Design review of an antibody Fv against gas vesicle protein F

A phenylalanine in a surface loop, with an aspartate two positions away on either side, marked this site on gas vesicle protein F (gvpF) from Haloferax mediterranei. All structures and binding outcomes described here were computed, not measured.

Target sequence: MSDNLYTYGVIEQEDIELEIDGVAGAERVYTVDYRTLSAVVSDIDTTDPERTDEDVQVHNTVLQHVLEYDGGRTVVPMSFGMAFKNGRTLKGVMRGARRALRSALNDIEGTVELGVKIITSSEGGVSHDAIRADIGDRLSELSINETENDLFSDRLVVNKSYLVARDRRDDFDAAIDTIEEEYGDELTVQYTGPWAPYNFVDIHIGADQQRGR

Starting Fv: VH: EVQLVESGGGLVKPGGSLRLSCAASGFTFSSYAMSWVRQTPEKRLEWVATISSGGSYTYFPDSVQGRFTISRDNAKNSLYLQMNSLRAEDTAVYYCARQTYYDFWSLYRAFDVWGQGTTVTVSS VL: DIVMTQTPLSLSVTPGQPASISCKSSQRLYHNYGENYLNWYLQKPGQSPQLLIYYVSKRFSGVPDRFSGSGSGTDFTLKISRVEAEDVGVYYCMQGTHRPYTFGGGTKVEIK

Co-folded model of the target and the binder:
Amino acid sequence: MSDNLYTYGVIEQEDIELEIDGVAGAERVYTVDYRTLSAVVSDIDTTDPERTDEDVQVHNTVLQHVLEYDGGRTVVPMSFGMAFKNGRTLKGVMRGARRALRSALNDIEGTVELGVKIITSSEGGVSHDAIRADIGDRLSELSINETENDLFSDRLVVNKSYLVARDRRDDFDAAIDTIEEEYGDELTVQYTGPWAPYNFVDIHIGADQQRGR
Amino acid sequence: EVQLVESGGGLVKPGGSLRLSCAASGFTFSSYAMSWVRQTPEKRLEWVATISSGGSYTYFPDSVQGRFTISRDNAKNSLYLQMNSLRAEDTAVYYCARQTYYDFWSLYRAFDVWGQGTTVTVSS
Amino acid sequence: DIVMTQTPLSLSVTPGQPASISCKSSQRLYHNYGENYLNWYLQKPGQSPQLLIYYVSKRFSGVPDRFSGSGSGTDFTLKISRVEAEDVGVYYCMQGTHRPYTFGGGTKVEIK
Repeated sequence: MSDNLYTYGVIEQEDIELEIDGVAGAERVYTVDYRTLSAVVSDIDTTDPERTDEDVQVHNTVLQHVLEYDGGRTVVPMSFGMAFKNGRTLKGVMRGARRALRSALNDIEGTVELGVKIITSSEGGVSHDAIRADIGDRLSELSINETENDLFSDRLVVNKSYLVARDRRDDFDAAIDTIEEEYGDELTVQYTGPWAPYNFVDIHIGADQQRGR
Repeated sequence: EVQLVESGGGLVKPGGSLRLSCAASGFTFSSYAMSWVRQTPEKRLEWVATISSGGSYTYFPDSVQGRFTISRDNAKNSLYLQMNSLRAEDTAVYYCARQTYYDFWSLYRAFDVWGQGTTVTVSS
Repeated sequence: DIVMTQTPLSLSVTPGQPASISCKSSQRLYHNYGENYLNWYLQKPGQSPQLLIYYVSKRFSGVPDRFSGSGSGTDFTLKISRVEAEDVGVYYCMQGTHRPYTFGGGTKVEIK
């Protein structure tokens, strides 16, 4: 029997208990409170979980479920692998990071992250810059913030994450649909999310203070 | 067999210029992003430049931005690095490297094929 | 820039014994949706670097299963379960998560 807790993210204080798959075969995801904050956790037999593709997907699926569960909420996501010896240790780390966690929750309040990748089939001198500018202007107007990833293929004209207010989500969805309709076979769109805003928060909890100096 | 062969290295004075070439064979060159990575005399590895598969997008660290230009000719299966305003700290073995990825949607940002390297020495 | 710090700088190993190399980043290597582009390369004497491990823990094609990678956040480890003569060389970690892409300083592995 282990007291270790694997941490997925932090939310405004709320009692949650979900019977869903968790990292390392956990079957229950629940909350541990610290004042006005709650950490979303599951039980785990180690403080150094093995990183596998399967468990990375489980981690993200848990965060996505919490993001949308019961009307949705603001979630500050943690990187994979944040595990603590017991609830007392976790609460101590939350105490030390309380101001940063509160600031992050405030900064991303009422938002989700949406991922967009777009491949063009255009080859004969069509300006990818014109397509990128058109699509970029339309999607940026509907978002609070965005980040750009590298474009390794010339046919990959958009590779961005967008921070979008929940009440603008339908407008963003409609813009994607309109772009697909207007460009037809000239574009293929991969549209993902909603995600907890990974690319729009920078939070360190515990592990850096204990290991990553 | 998959091969990358660099050429064009040599001795050059500070402030000078040099153009490196990389000949690719054994794979569909136009399907891959390509990079230059250099190894200093102290054996440190440093990323120098990346170019997208069709050549439209280029990326550089601040240390070489504005001085180096990366280009490719997909018809000739060739990658180039134009180095201007060379400094002593640019002295290194320069490797041509192929960037690995799974498909358009999955990128692993690793260098899975490396050339033999060509030596650049910047000295008075 | 993200600084990648490797320890130890050199390692002398009795054949058949395990080896472990640490790579620590100056900030978390976090990208979209938990992606982490932490890679390991081996440069054998007189050769170019070769890819061993990518995406923290995935072995590149042809790499023996005695090599394994692990880690998260800022702390990453390469393990060799049984060191063989052909494993001699300098090992480098690299992060491709945040530009500029940066390498560790290297760990020289020798057989004693």

Binder residues are labelled HC (heavy chain) or LC (light chain), and unlabelled residues are the target's. Numbering is sequential along each chain.

At the start, the second HC binding loop lay against Phe152 and hydrogen-bonded to Asp154, while the third reached Lys117 and Ile119. The LC engaged Asp150, Trp195, Tyr198, Arg51 and Asp53. This design was the first reference, the best so far, from which mutants were made and against which they were judged.

HC Gly54Phe, HC Ser56His and LC Tyr30Ile, applied together, yielded a looser predicted binder. The original HC residues had hydrogen-bonded to Asp154, and the tyrosine had rested on Ser79 and Tyr198. The mutant could not be placed reliably, so crowding around Asp154 was only a possible explanation.

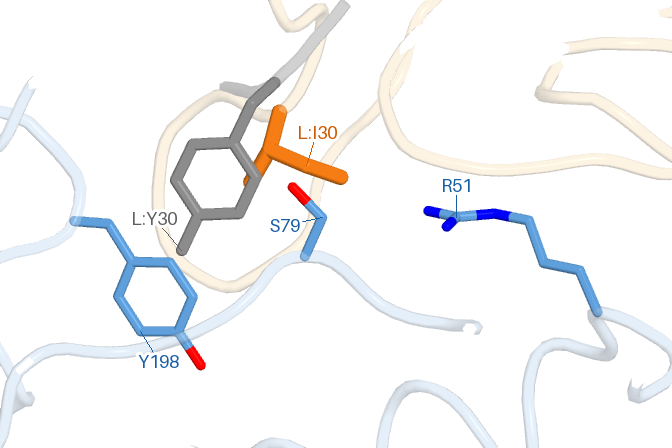
LC Tyr30Ile, with the old side chain gray, the new one orange, and target Arg51, Ser79 and Tyr198 blue. Throughout, dashed lines are the polar contacts of just the one model drawn; the discussion ignores those that don't recur across predictions.

The combination of HC Leu107Gly, HC Val113Ile and LC Asn39Tyr probably hurt modelled binding. Only the leucine had held a steady contact, against Phe152. Glycine may have left that ring less covered, but no dependable structure emerged to show it.

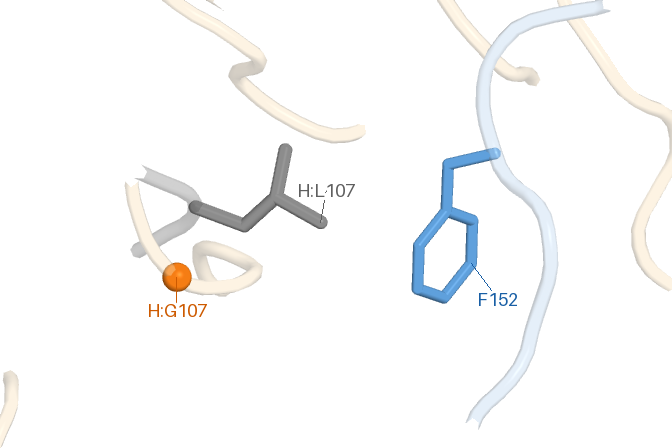
HC Leu107Gly beside target Phe152.

Following HC Ser31Lys, HC Leu107Asp, HC Val113Ile and LC Thr97Ile, the Fv was predicted to bind far more strongly and became the reference. The aspartate lay against Phe152 as the leucine had, and the other replacements made no lasting contact. Elsewhere, HC Tyr57 gained a hydrogen bond to the Leu156 backbone and HC Trp105 met Thr188. These modest changes did not explain so large a gain.

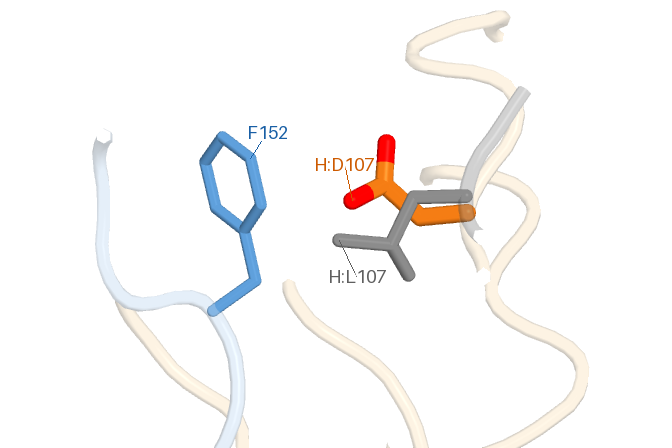
HC Leu107Asp beside target Phe152.

Engineered into the new reference, HC Gly55Leu, HC Tyr57Phe and LC Asn36Asp greatly loosened computed binding. The leucine kept the backbone bond to Asp154, but HC Phe57, lacking a hydroxyl, lost the hydrogen bonds to Arg132 and Leu156. HC Phe104 also left Ser153 and Arg155, and HC Trp105 lost its backbone bond to Lys117. These losses apparently outweighed a new salt bridge from LC Asp36 to Arg51 and fresh contacts by HC Tyr102.

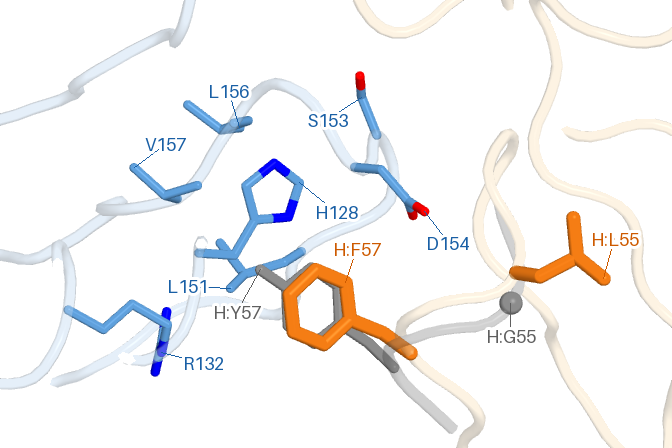
HC Tyr57Phe and HC Gly55Leu with target Arg132, Leu151, Asp154 and Leu156.

With HC Gln99His, HC Ile113Val, LC Tyr55His and LC Ile97Thr, affinity was expected to increase, and this mutant became the reference. HC His99 touched Phe152 as the glutamine had, perhaps offering it a flatter partner, and LC Tyr33 gained a hydrogen bond to Ser161. The other replacements had no steady contact. Two of them restored starting residues, suggesting that those isoleucines were dispensable.

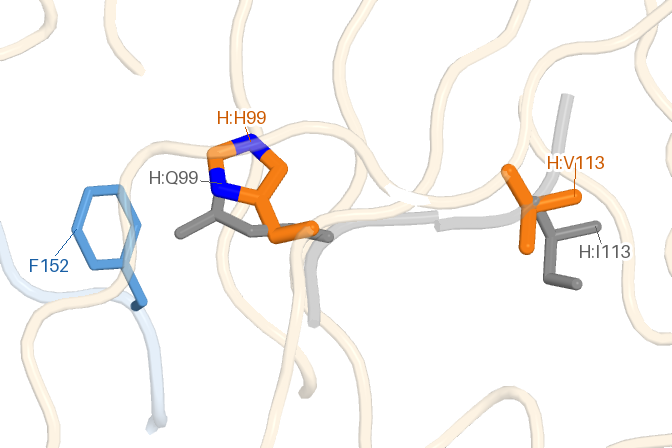
HC Gln99His and HC Ile113Val with target Phe152.

Introducing HC Gly54Asn, HC Tyr57Gln, HC Phe104Tyr, HC Asp107Tyr and HC Arg109Trp sharply decreased predicted affinity. In the reference, these positions had contacted Asp154, Leu151, Arg155, Asn159 and Phe152, respectively. Added bulk around one target loop may have spoiled the fit, but the binding geometry was uncertain and no single replacement could be blamed.

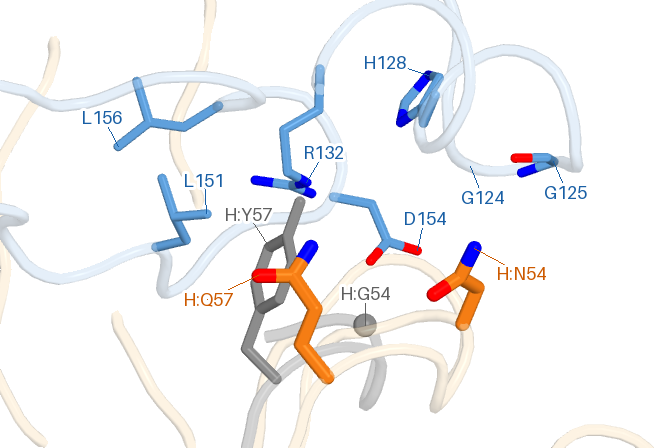
HC Tyr57Gln and HC Gly54Asn with target Arg132, Leu151 and Asp154.

HC Tyr108His, LC His55Tyr and LC Phe60Ala yielded a binder modelled as equivalent to the reference, which was kept. The new histidine settled against Phe152, which the tyrosine had only grazed, while neither LC position engaged the target.

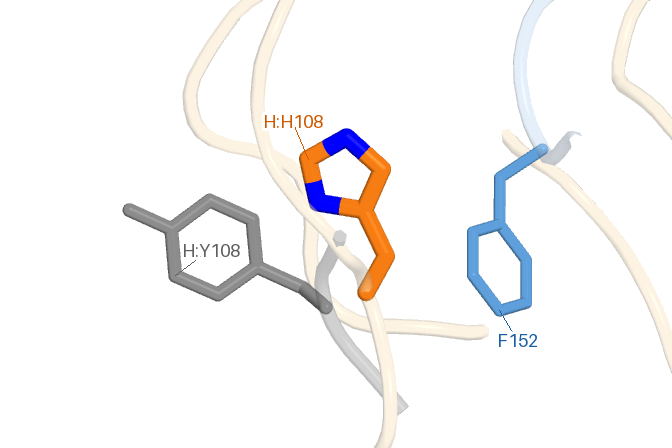
HC Tyr108His beside target Phe152.

The set HC Tyr101Thr, HC Val113Ile and LC His55Tyr hurt predicted binding. Neither HC position had steady target contact before or after, and LC Tyr55 merely brushed Asp53. The effect may have been indirect: HC Tyr57 left Asp154, LC Tyr33 lost its bond to Ser161, and LC Arg28 approached the like-charged Arg213.

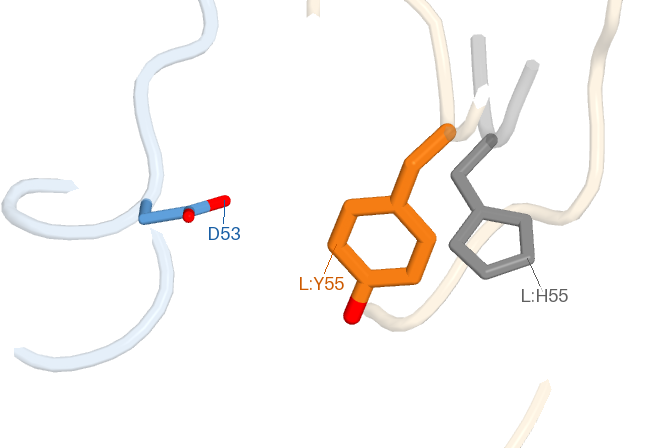
LC His55Tyr beside target Asp53.

After HC Tyr108His, LC Asn32Gln and LC His55Tyr, the Fv was computed to bind about as strongly as before, and the reference stood. The histidine again met Phe152. The longer glutamine skimmed more of the surface around Asn149 and Asn199 without forming a firm bond. New hydrogen bonds from HC Ser53 and HC Tyr57 came alongside loss of the one between LC Tyr33 and Ser161.

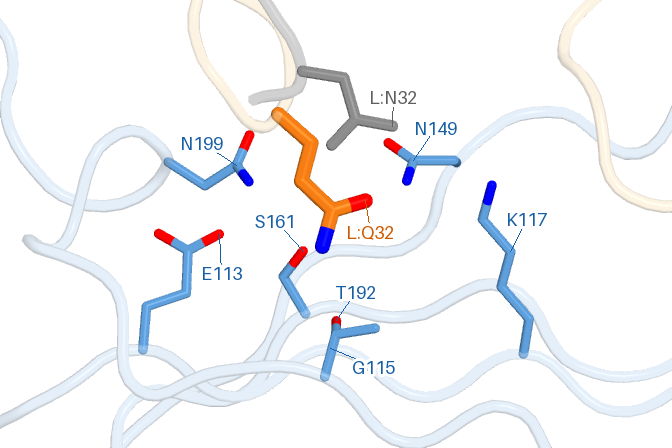
LC Asn32Gln among target Lys117, Asn149, Ser161 and Asn199.

Built into the reference, HC Thr50Tyr, HC Tyr108His and LC His55Tyr loosened predicted binding severely, leaving no trustworthy arrangement of the complex. The last two replacements had been tolerated in other mutants, so suspicion fell on the first. HC Thr50 had sat directly against Phe152, where a tyrosine ring probably lacked room.

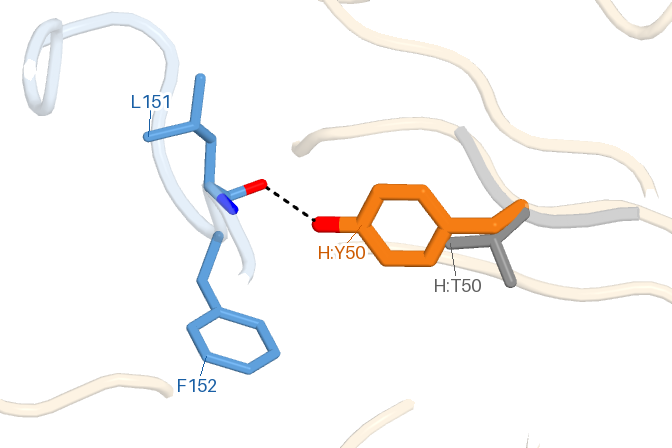
HC Thr50Tyr with target Leu151 and Phe152.

With HC Ser35His, HC Tyr108His, LC Gly34Asn, LC His55Tyr and LC Phe60Ala, affinity was expected to rise, and all five entered the reference. LC Asn34 kept the glycine's backbone bond to Arg51, nestled against Ser79 and Phe80, and hydrogen-bonded to His59, Asn60, Tyr198 and the Phe80 backbone. An amide, able both to donate and to accept, plausibly suited this polar pocket. HC His35 grazed Phe152, and the other three made little or no contact. HC Phe104 took over the backbone bond to Lys117 from HC Trp105. Since those three had been neutral together, the gain pointed to LC Asn34, HC His35 or both.

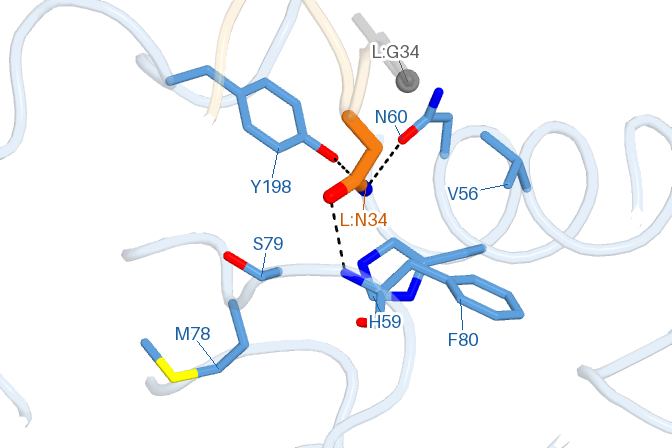
LC Gly34Asn among target His59, Asn60, Ser79, Phe80 and Tyr198.

Introducing HC Ser106Lys and LC Asn32Ser left modelled affinity about unchanged, and neither was kept. The lysine formed a salt bridge with Asp53 from a previously idle position, while LC Ser32 lost the asparagine's bonds to Ser161 and Asn199. The effects may have cancelled.

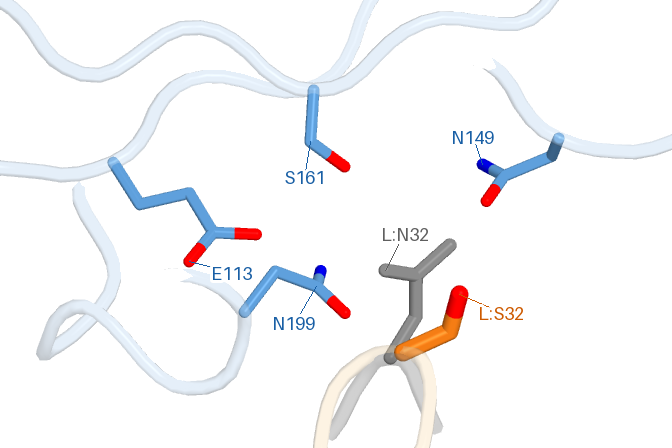
LC Asn32Ser with target Asn149, Ser161 and Asn199.

HC Ser106Lys, LC Asn36Asp and LC Val56Gly gave a binder predicted to match the reference, which again stayed. Here the lysine found no steady partner. LC Asp36 paired with Arg51, but the glycine gave up the valine's packing on that same arginine, and LC Asn32 and LC Asn34 lost hydrogen bonds.

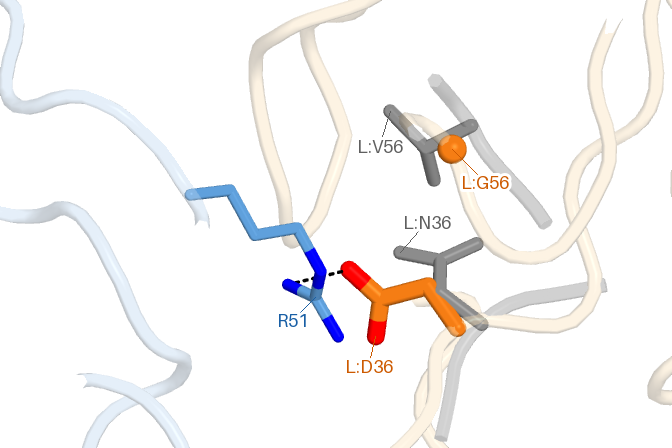
LC Asn36Asp and LC Val56Gly around target Arg51.

The LC Asn32Ser replacement alone was neutral for computed binding and was not carried forward. Serine held the bond to Asn199 but not the one to Ser161, suggesting that the latter mattered little in this background.

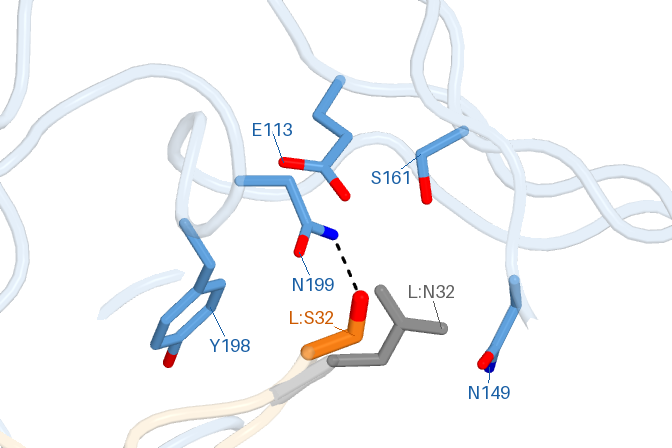
LC Asn32Ser with target Ser161, Tyr198 and Asn199.

Following HC Ser106Lys alone, the Fv was predicted to bind more strongly and became the reference. The long, positive side chain reached Asp53, whereas serine had made no steady contact. This salt bridge was the likely cause, although it had brought no net gain alongside LC Asn32Ser.

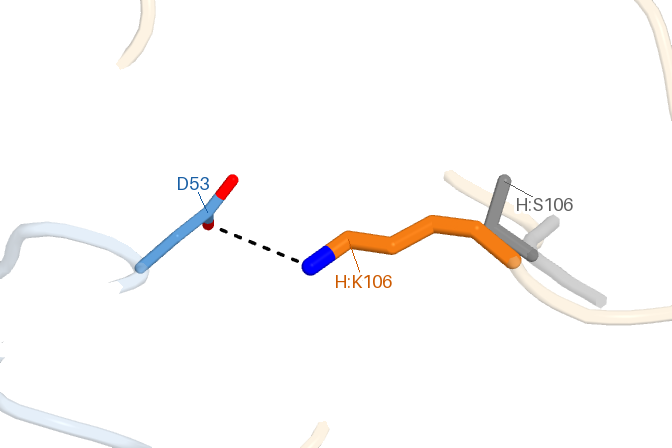
HC Ser106Lys beside target Asp53.

That mutant was the best overall, with a confidently modelled interface and far better predicted binding than the start. It carried HC Ser31Lys, HC Ser35His, HC Gln99His, HC Ser106Lys, HC Leu107Asp, HC Tyr108His, LC Gly34Asn and LC Phe60Ala.

Final Fv: VH: EVQLVESGGGLVKPGGSLRLSCAASGFTFSKYAMHWVRQTPEKRLEWVATISSGGSYTYFPDSVQGRFTISRDNAKNSLYLQMNSLRAEDTAVYYCARHTYYDFWKDHRAFDVWGQGTTVTVSS VL: DIVMTQTPLSLSVTPGQPASISCKSSQRLYHNYNENYLNWYLQKPGQSPQLLIYYVSKRASGVPDRFSGSGSGTDFTLKISRVEAEDVGVYYCMQGTHRPYTFGGGTKVEIK

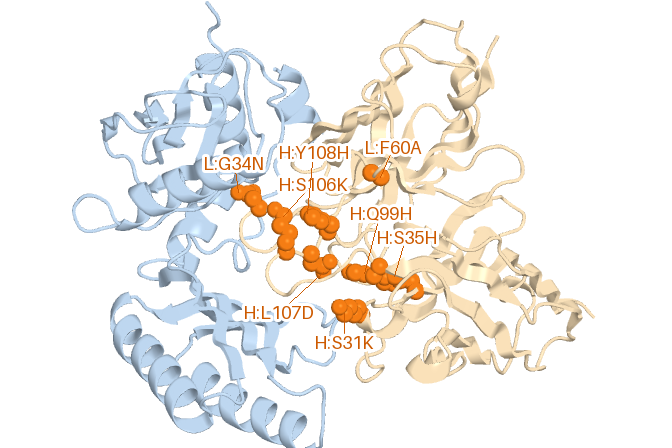
The final complex, with the target pale blue, the binder pale orange and side chains that differ from the start as orange spheres.

The predictions favored enclosing Phe152 with compact HC Ala33 and HC Thr50, joined by HC His99, HC Asp107 and HC Arg109. They favored serines and glycines at HC 52 to 56 for hydrogen bonding around Asp154, tyrosine at HC 57 for Arg132 and Leu156, and the HC Phe104 ring against Ile119. Asp150 paired with HC Arg109 and LC Arg99, and Tyr198 with the rings of LC Tyr30 and LC Tyr33. A polar side chain sufficed at LC 32, while an amide at LC 34 fitted the pocket by His59 and Asn60. Lysine at HC 106, facing Asp53, was the only improvement isolated. The predictions argued against bulky residues at HC 50, 54 and 55, loss of HC Tyr57, and glycine or tyrosine at HC 107, although each of these was tried only alongside other replacements.